Side-chain replacements in a nanobody directed at ImuA

The site on ImuA, a translesion DNA synthesis-associated protein from Alteromonas, places aromatic and aliphatic side chains beside charges of both signs. A binder must cover the nonpolar surface while satisfying the polar groups it takes out of water. All structures, and all gains, losses and neutral effects described here, are computed rather than measured.

Target sequence: MSALITHLKNKQLVWQASQQAQTAAAKIATGVAELDQALNGGFPKQGVVRINSVMGIGELKLCMPIIQQRQQDKRQLFVMAPPVQINAEMLIAHDIAIEQVFFVANDDKANQLWACEQCLKSGLCHTVLLWQSKLSLTQAKRLQVAAEQGDCLLLLFEYNSVAQPLPISLSMNLSREQDVLHINIAKQRGGWPVSDLTVKHTLNSIRQRYQTVAQPHTKNNIVALHAQR

Starting nanobody (VHH): DVQLVESGGGLVQPGGSLRLSCAASGDISGILGMGWYRQAPGKQRELVATITSNGVTKYADSVKGRFTISRDNAKNTVYLQMNSLRPEDTAVYYCNALRLDSEGNLGPYWGQGTLVTVSS

Numbering is sequential along each chain and follows no antibody scheme. Replacements are always in the binder. Each variant is built from and compared with the reference, the best design up to that point, initially the starting nanobody.

1. For N54S and V56Y in CDR2 with L100F and E103R in CDR3, predicted binding to the target is much lower. In the reference, binder V56 rests on target K74 and binder L100 on target F102, while the other two positions only graze the target. The variant has no reliable pose, so the loss cannot be traced to any one replacement.

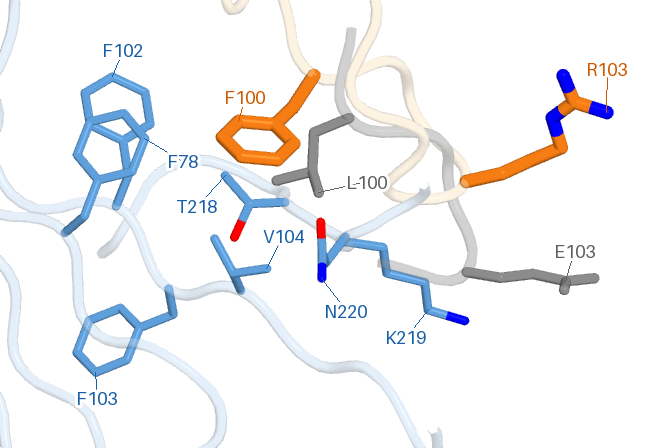
L100F and E103R near target F78, F102, F103 and V104, with old side chains gray, new ones orange and target residues blue. In every panel, a dashed line is a polar contact in that particular model; the text follows the consensus of the predictions, so the two can differ.

2. L100V in CDR3 weakens predicted binding to the target. Leucine packs against target F102, whereas valine meets target V223 instead. The shorter side chain probably cannot reach the aromatic ring, and its new contact does not appear to compensate.

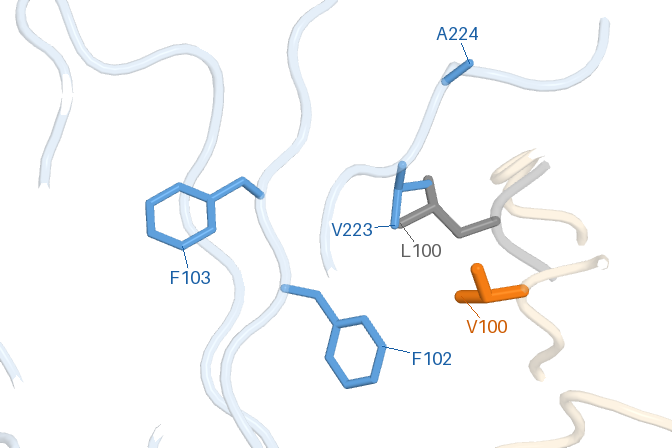
L100V with target F102, F103 and V223.

3. As for K58H in CDR2, the binder is predicted to bind better. Lysine forms a salt bridge with target D151 but also lies close to the positive charge of target R75. Histidine gives up the bridge and still packs on both residues. Being mostly neutral, it plausibly relieves a repulsion that outweighed the bridge. This variant becomes the reference.

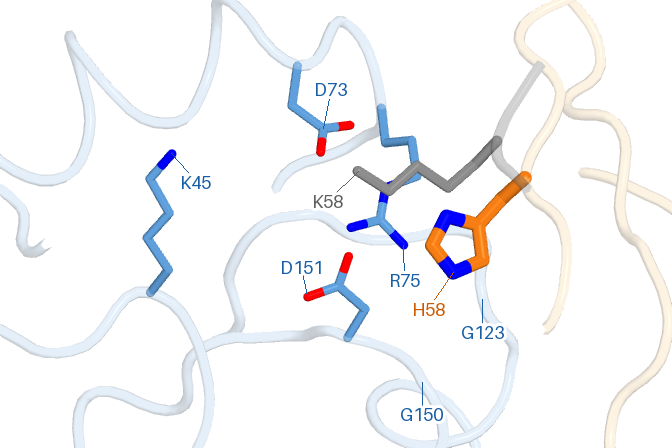
K58H with target D73, R75 and D151.

4. Following L32V in CDR1 with E103Y, G104N and N105R in CDR3, the binder is expected to hold the target more tightly. Valine retains leucine's backbone hydrogen bond to target Q76 and its packing on target F78 and F102. The three CDR3 positions had no steady contact in the reference. Now binder N104 makes a backbone-to-backbone hydrogen bond with target A105, which its two neighbors lightly touch. Glycine made that bond in the starting design, so it does not require asparagine. No replacement can be credited alone, and all four are carried forward.

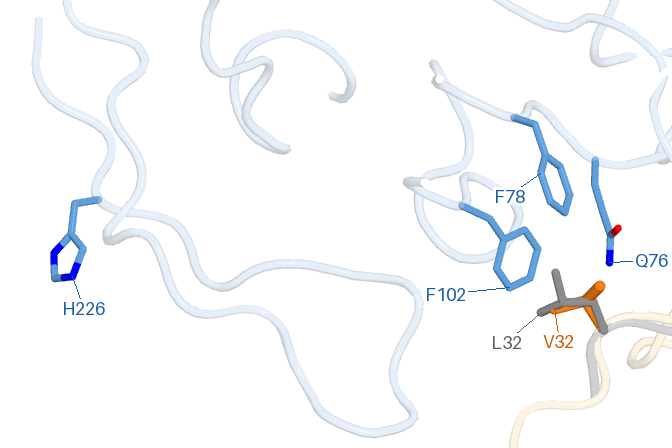
L32V with target Q76, F78 and F102.

5. For S29G in CDR1, computed binding is steady. Neither residue has a lasting target contact, so removing the hydroxyl group seems to cost little. Serine is retained.

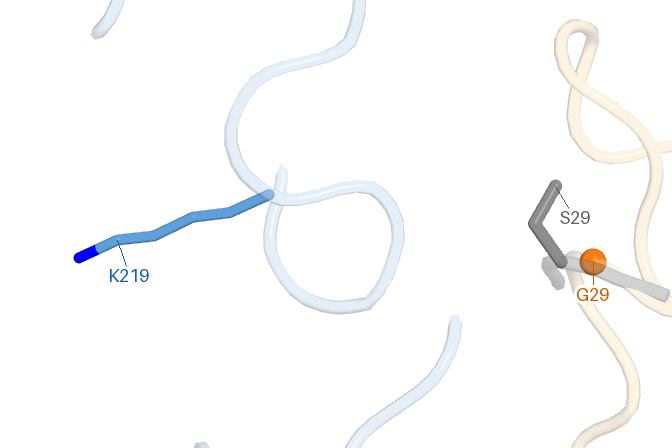
S29G with target K219.

6. N54F in CDR2 with L98R, L100F and P108I in CDR3 greatly weakens predicted binding. The pose shifts, yet each position gains contacts: binder F54 packs on target Q100, binder R98 adds target S122 to L124, binder F100 adds target F78 and V104 to F102, and binder I108 adds target Q118 to W114. More contact is thus no guarantee of improvement. Burying arginine's charge against a leucine may be costly, but that effect is not isolated.

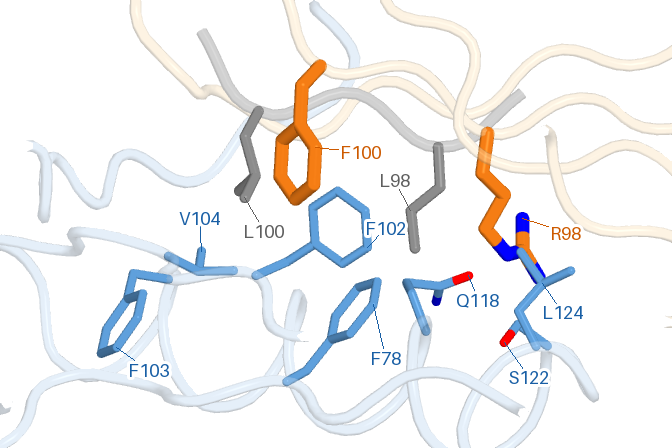
L100F and L98R with target F78, F102, V104, S122 and L124.

7. With I51L and V56R in CDR2 and N104I in CDR3, the binder ends up binding far worse in the model. No dependable pose emerges. Binder I51 only brushed target L124, but binder V56 lay against target K74 and R75, where arginine would add a third positive charge. Isoleucine might also disturb the backbone bond between binder position 104 and target A105. Both explanations are conjectural.

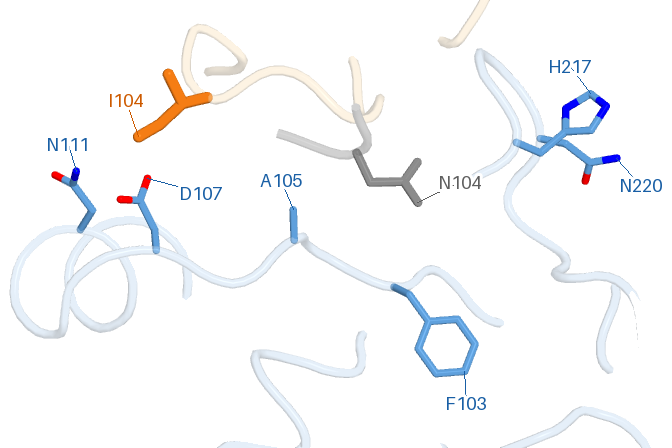
N104I, with the variant laid onto the reference pose, near target F103, A105 and D107.

8. Following I51M in CDR2 with D101M and N104W in CDR3, the binder is predicted to bind much less tightly. The methionines make only glancing contacts, with target L124 and H226 respectively. Tryptophan packs on target V104 and Q112 but loses the backbone bond to target A105. The pose moves, and binder V32 also loses its bond to target Q76, suggesting that the new packing is a poor exchange for two hydrogen bonds.

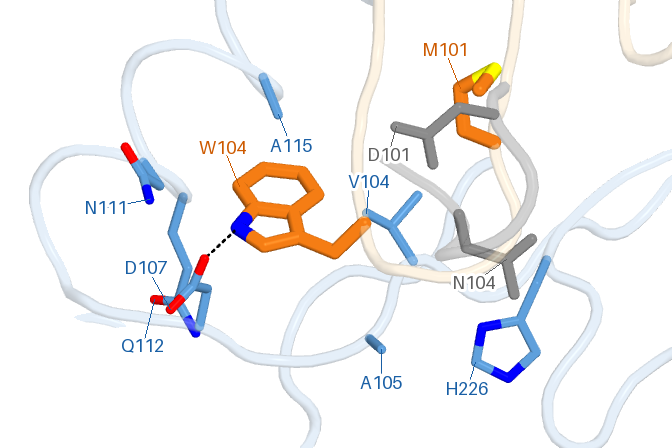
N104W and D101M, with the reference binder laid onto the new pose, near target V104, A105, Q112 and H226.

9. For M34I in CDR1, N54Q in CDR2 and P108S in CDR3, predicted binding is higher. Binder positions 34 and 54 remain marginal. Serine preserves proline's contact with target W114 and adds packing and a hydrogen bond to target Q118, whose amide suits a small polar partner. Binder L98 also gains target Q118, and binder L106 gains target W114. A closer fit of CDR3 against this helix is a likely explanation, although serine is not tested alone. All three replacements enter the reference.

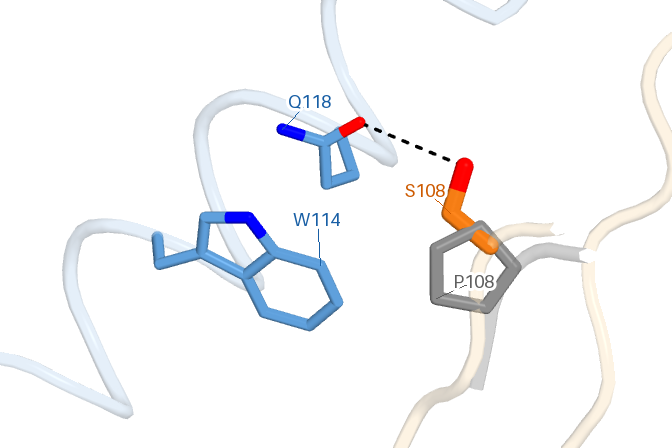
P108S with target W114 and Q118.

10. N104R in CDR3 leaves predicted binding essentially unchanged. Arginine trades asparagine's contact with target H226 for packing on target F103, A105 and V223. Both keep the backbone bond to target A105, which may matter more than either side chain. Asparagine stays.

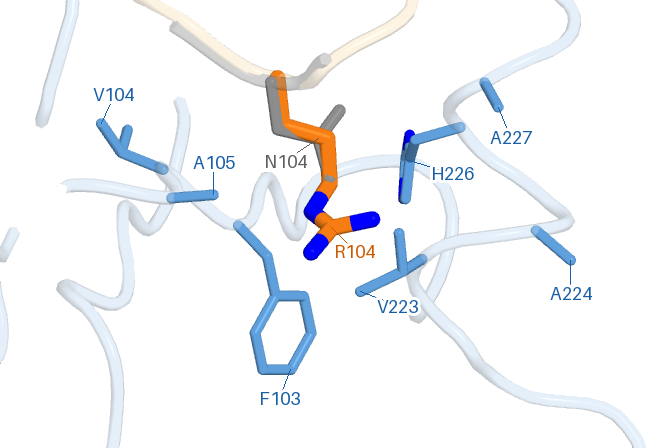
N104R with target F103, A105, V223 and H226.

11. As for T50M and T52A in CDR2 with N104L and L106G in CDR3, the binder is expected to bind far worse. The pose is no longer well defined. In the reference, binder T50 bonds to the backbone of target G123, binder T52 packs on target Q76, and binder N104 pairs with target A105. Binder L106 covers target W114, A115, Q118 and C119, which glycine has no side chain to do. With several supports altered together, their separate costs remain unknown.

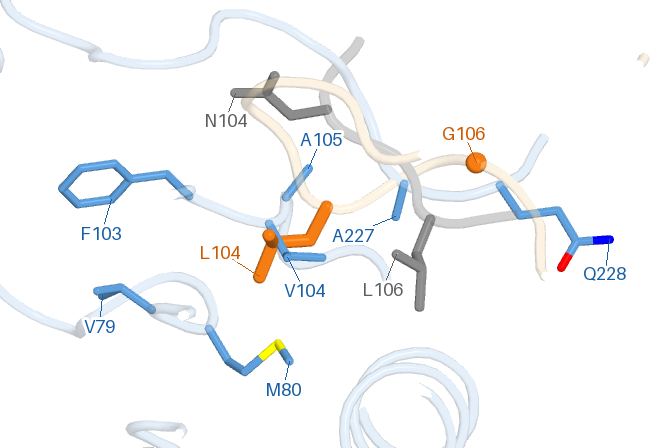
N104L and L106G, with the variant laid onto the reference pose, near target F103, V104 and A105.

12. Following V56A in CDR2 with L98E, S102V and S108D in CDR3, modelled binding is much less tight. The pose shifts and binder A56 no longer reaches target R75. Binder E98 loses target Q118 and C119, and binder D108 loses both packing and hydrogen bonding with target Q118. Binder position 102 stays out of steady contact. The two carboxylates probably pay for partial burial on a patch that offers them no positive partner.

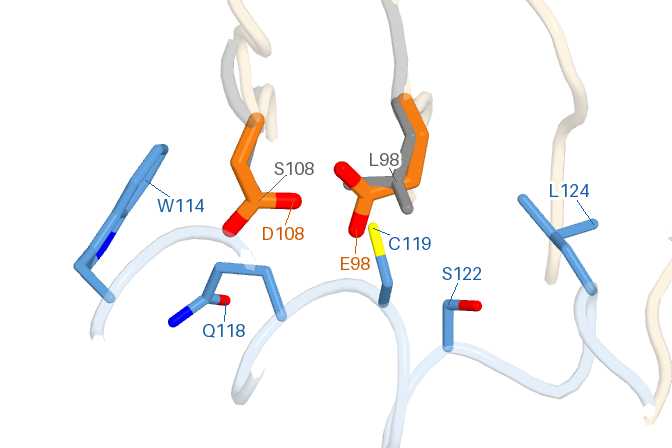
L98E and S108D with target W114, Q118, C119, S122 and L124.

13. For Y103F in CDR3, predicted binding holds steady. Tyrosine skims target A105 and H226, and phenylalanine only the former, so the hydroxyl group appears dispensable. The reference keeps tyrosine.

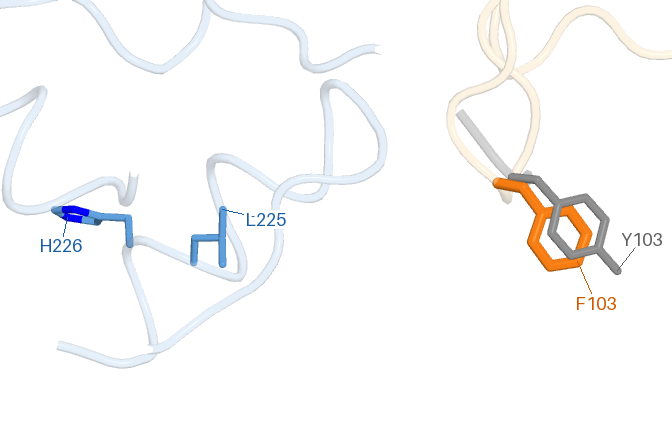
Binder Y103F with target L225 and H226.

14. V32L in CDR1, T52S in CDR2, and L100Y and N104W in CDR3 together sharply weaken predicted binding. Binder L32 keeps target F78 but loses target F102 and the bond to Q76. Binder S52 and Y100 merely graze their former partners, target Q76 and F102. Binder W104 has no steady contact, and binder S108 leaves target W114. Leucine at binder position 32 made the lost contacts in the starting design, so the combination is the likelier cause.

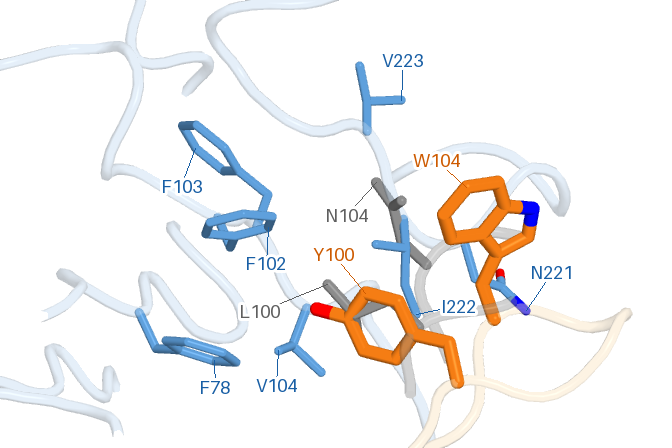
N104W and L100Y with target F78, F102, F103 and V104.

15. With G30F and V32I in CDR1, H58Y in CDR2 and D101P in CDR3, the binder is predicted to bind far worse. Tyrosine keeps histidine's contacts, which by now include a hydrogen bond to target D151, and adds target D73. Binder I32 still packs but loses the bond to target Q76. Binder L98 loses target Q118, and binder L106 loses target W114. Binder positions 30 and 101 make no steady contact, though removing glycine or adding proline could reshape their loops.

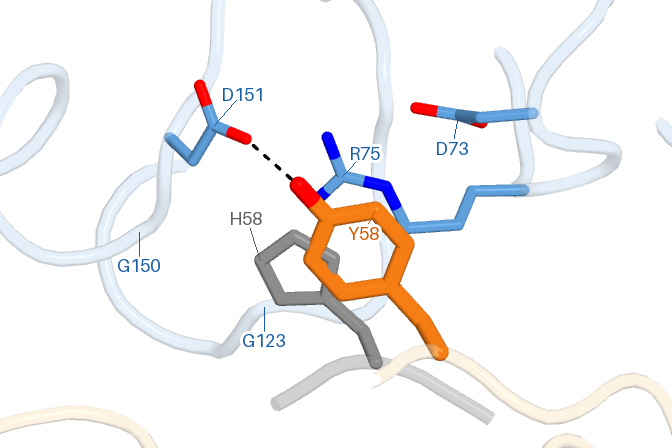
H58Y with target D73, R75 and D151.

16. Following I34Y in CDR1, the binder is expected to bind about as tightly as the reference. Both residues scarcely reach target L124, so the larger ring seems to add nothing. Isoleucine is kept.

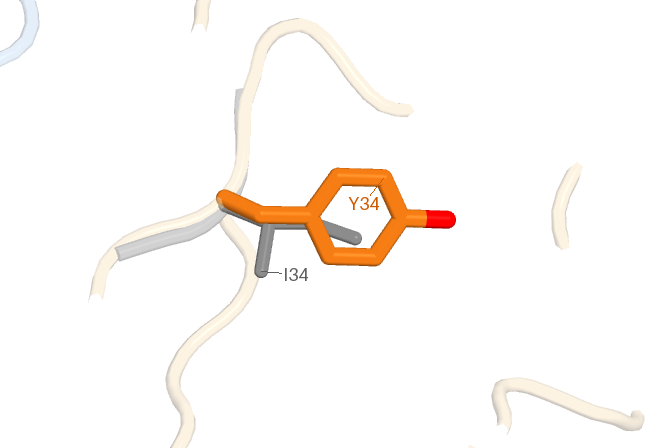
I34Y, with no target residue close enough to be drawn.

17. For N104G in CDR3, computed binding is about the same. Glycine loses the packing on target H226 but preserves the bond to target A105, again suggesting that the main chain does the work. The reference is unchanged.

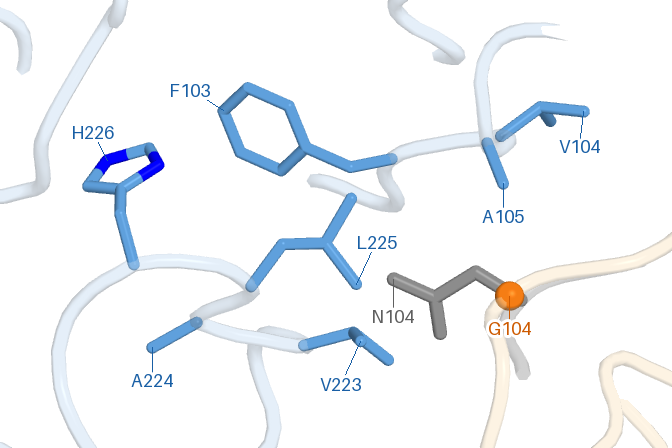
N104G with target A105, V223 and H226.

The best design overall is variant 9, carrying L32V, M34I, N54Q, K58H, E103Y, G104N, N105R and P108S. Its interface is modelled with confidence, and its predicted binding is far better than that of the starting nanobody.

Final sequence: DVQLVESGGGLVQPGGSLRLSCAASGDISGIVGIGWYRQAPGKQRELVATITSQGVTHYADSVKGRFTISRDNAKNTVYLQMNSLRPEDTAVYYCNALRLDSYNRLGSYWGQGTLVTVSS

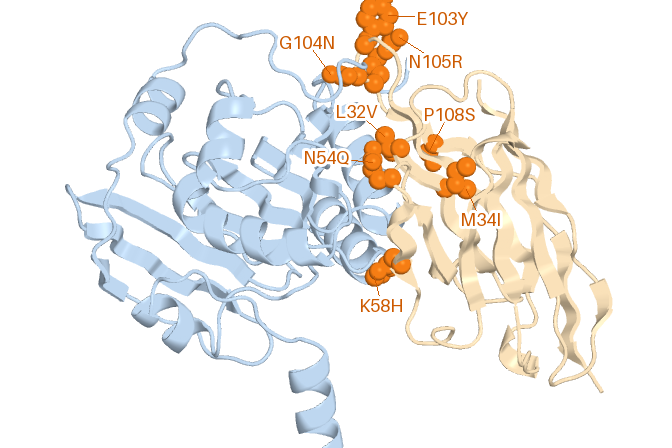
The final complex, with the target pale blue, the binder pale orange and side chains that differ from the start as orange spheres.

The predictions favor aliphatic side chains over the target's nonpolar patches: binder V32 and L100 at target F78 and F102, and binder L98 and L106 across the stretch from target W114 to L124. Small hydroxyl-bearing residues suit binder position 108, beside target Q118, and position 50, at the backbone of target G123. Framework Y37 and L47, never varied, meet target S122 and G123, while binder T52 and V56 cover target K74 to Q76. Histidine is preferred to lysine at binder position 58, between target R75 and D151.

The predictions also favor preserving the backbone bonds from binder position 32 to target Q76 and from binder position 104 to target A105, the latter tolerating glycine, asparagine or arginine. They argue against shortening binder L100 and placing positive charge beside target R75. On the weaker evidence of combined replacements, they also disfavor charged residues at binder positions 98 and 108, aromatic rings at 100 and large hydrophobic side chains at 104.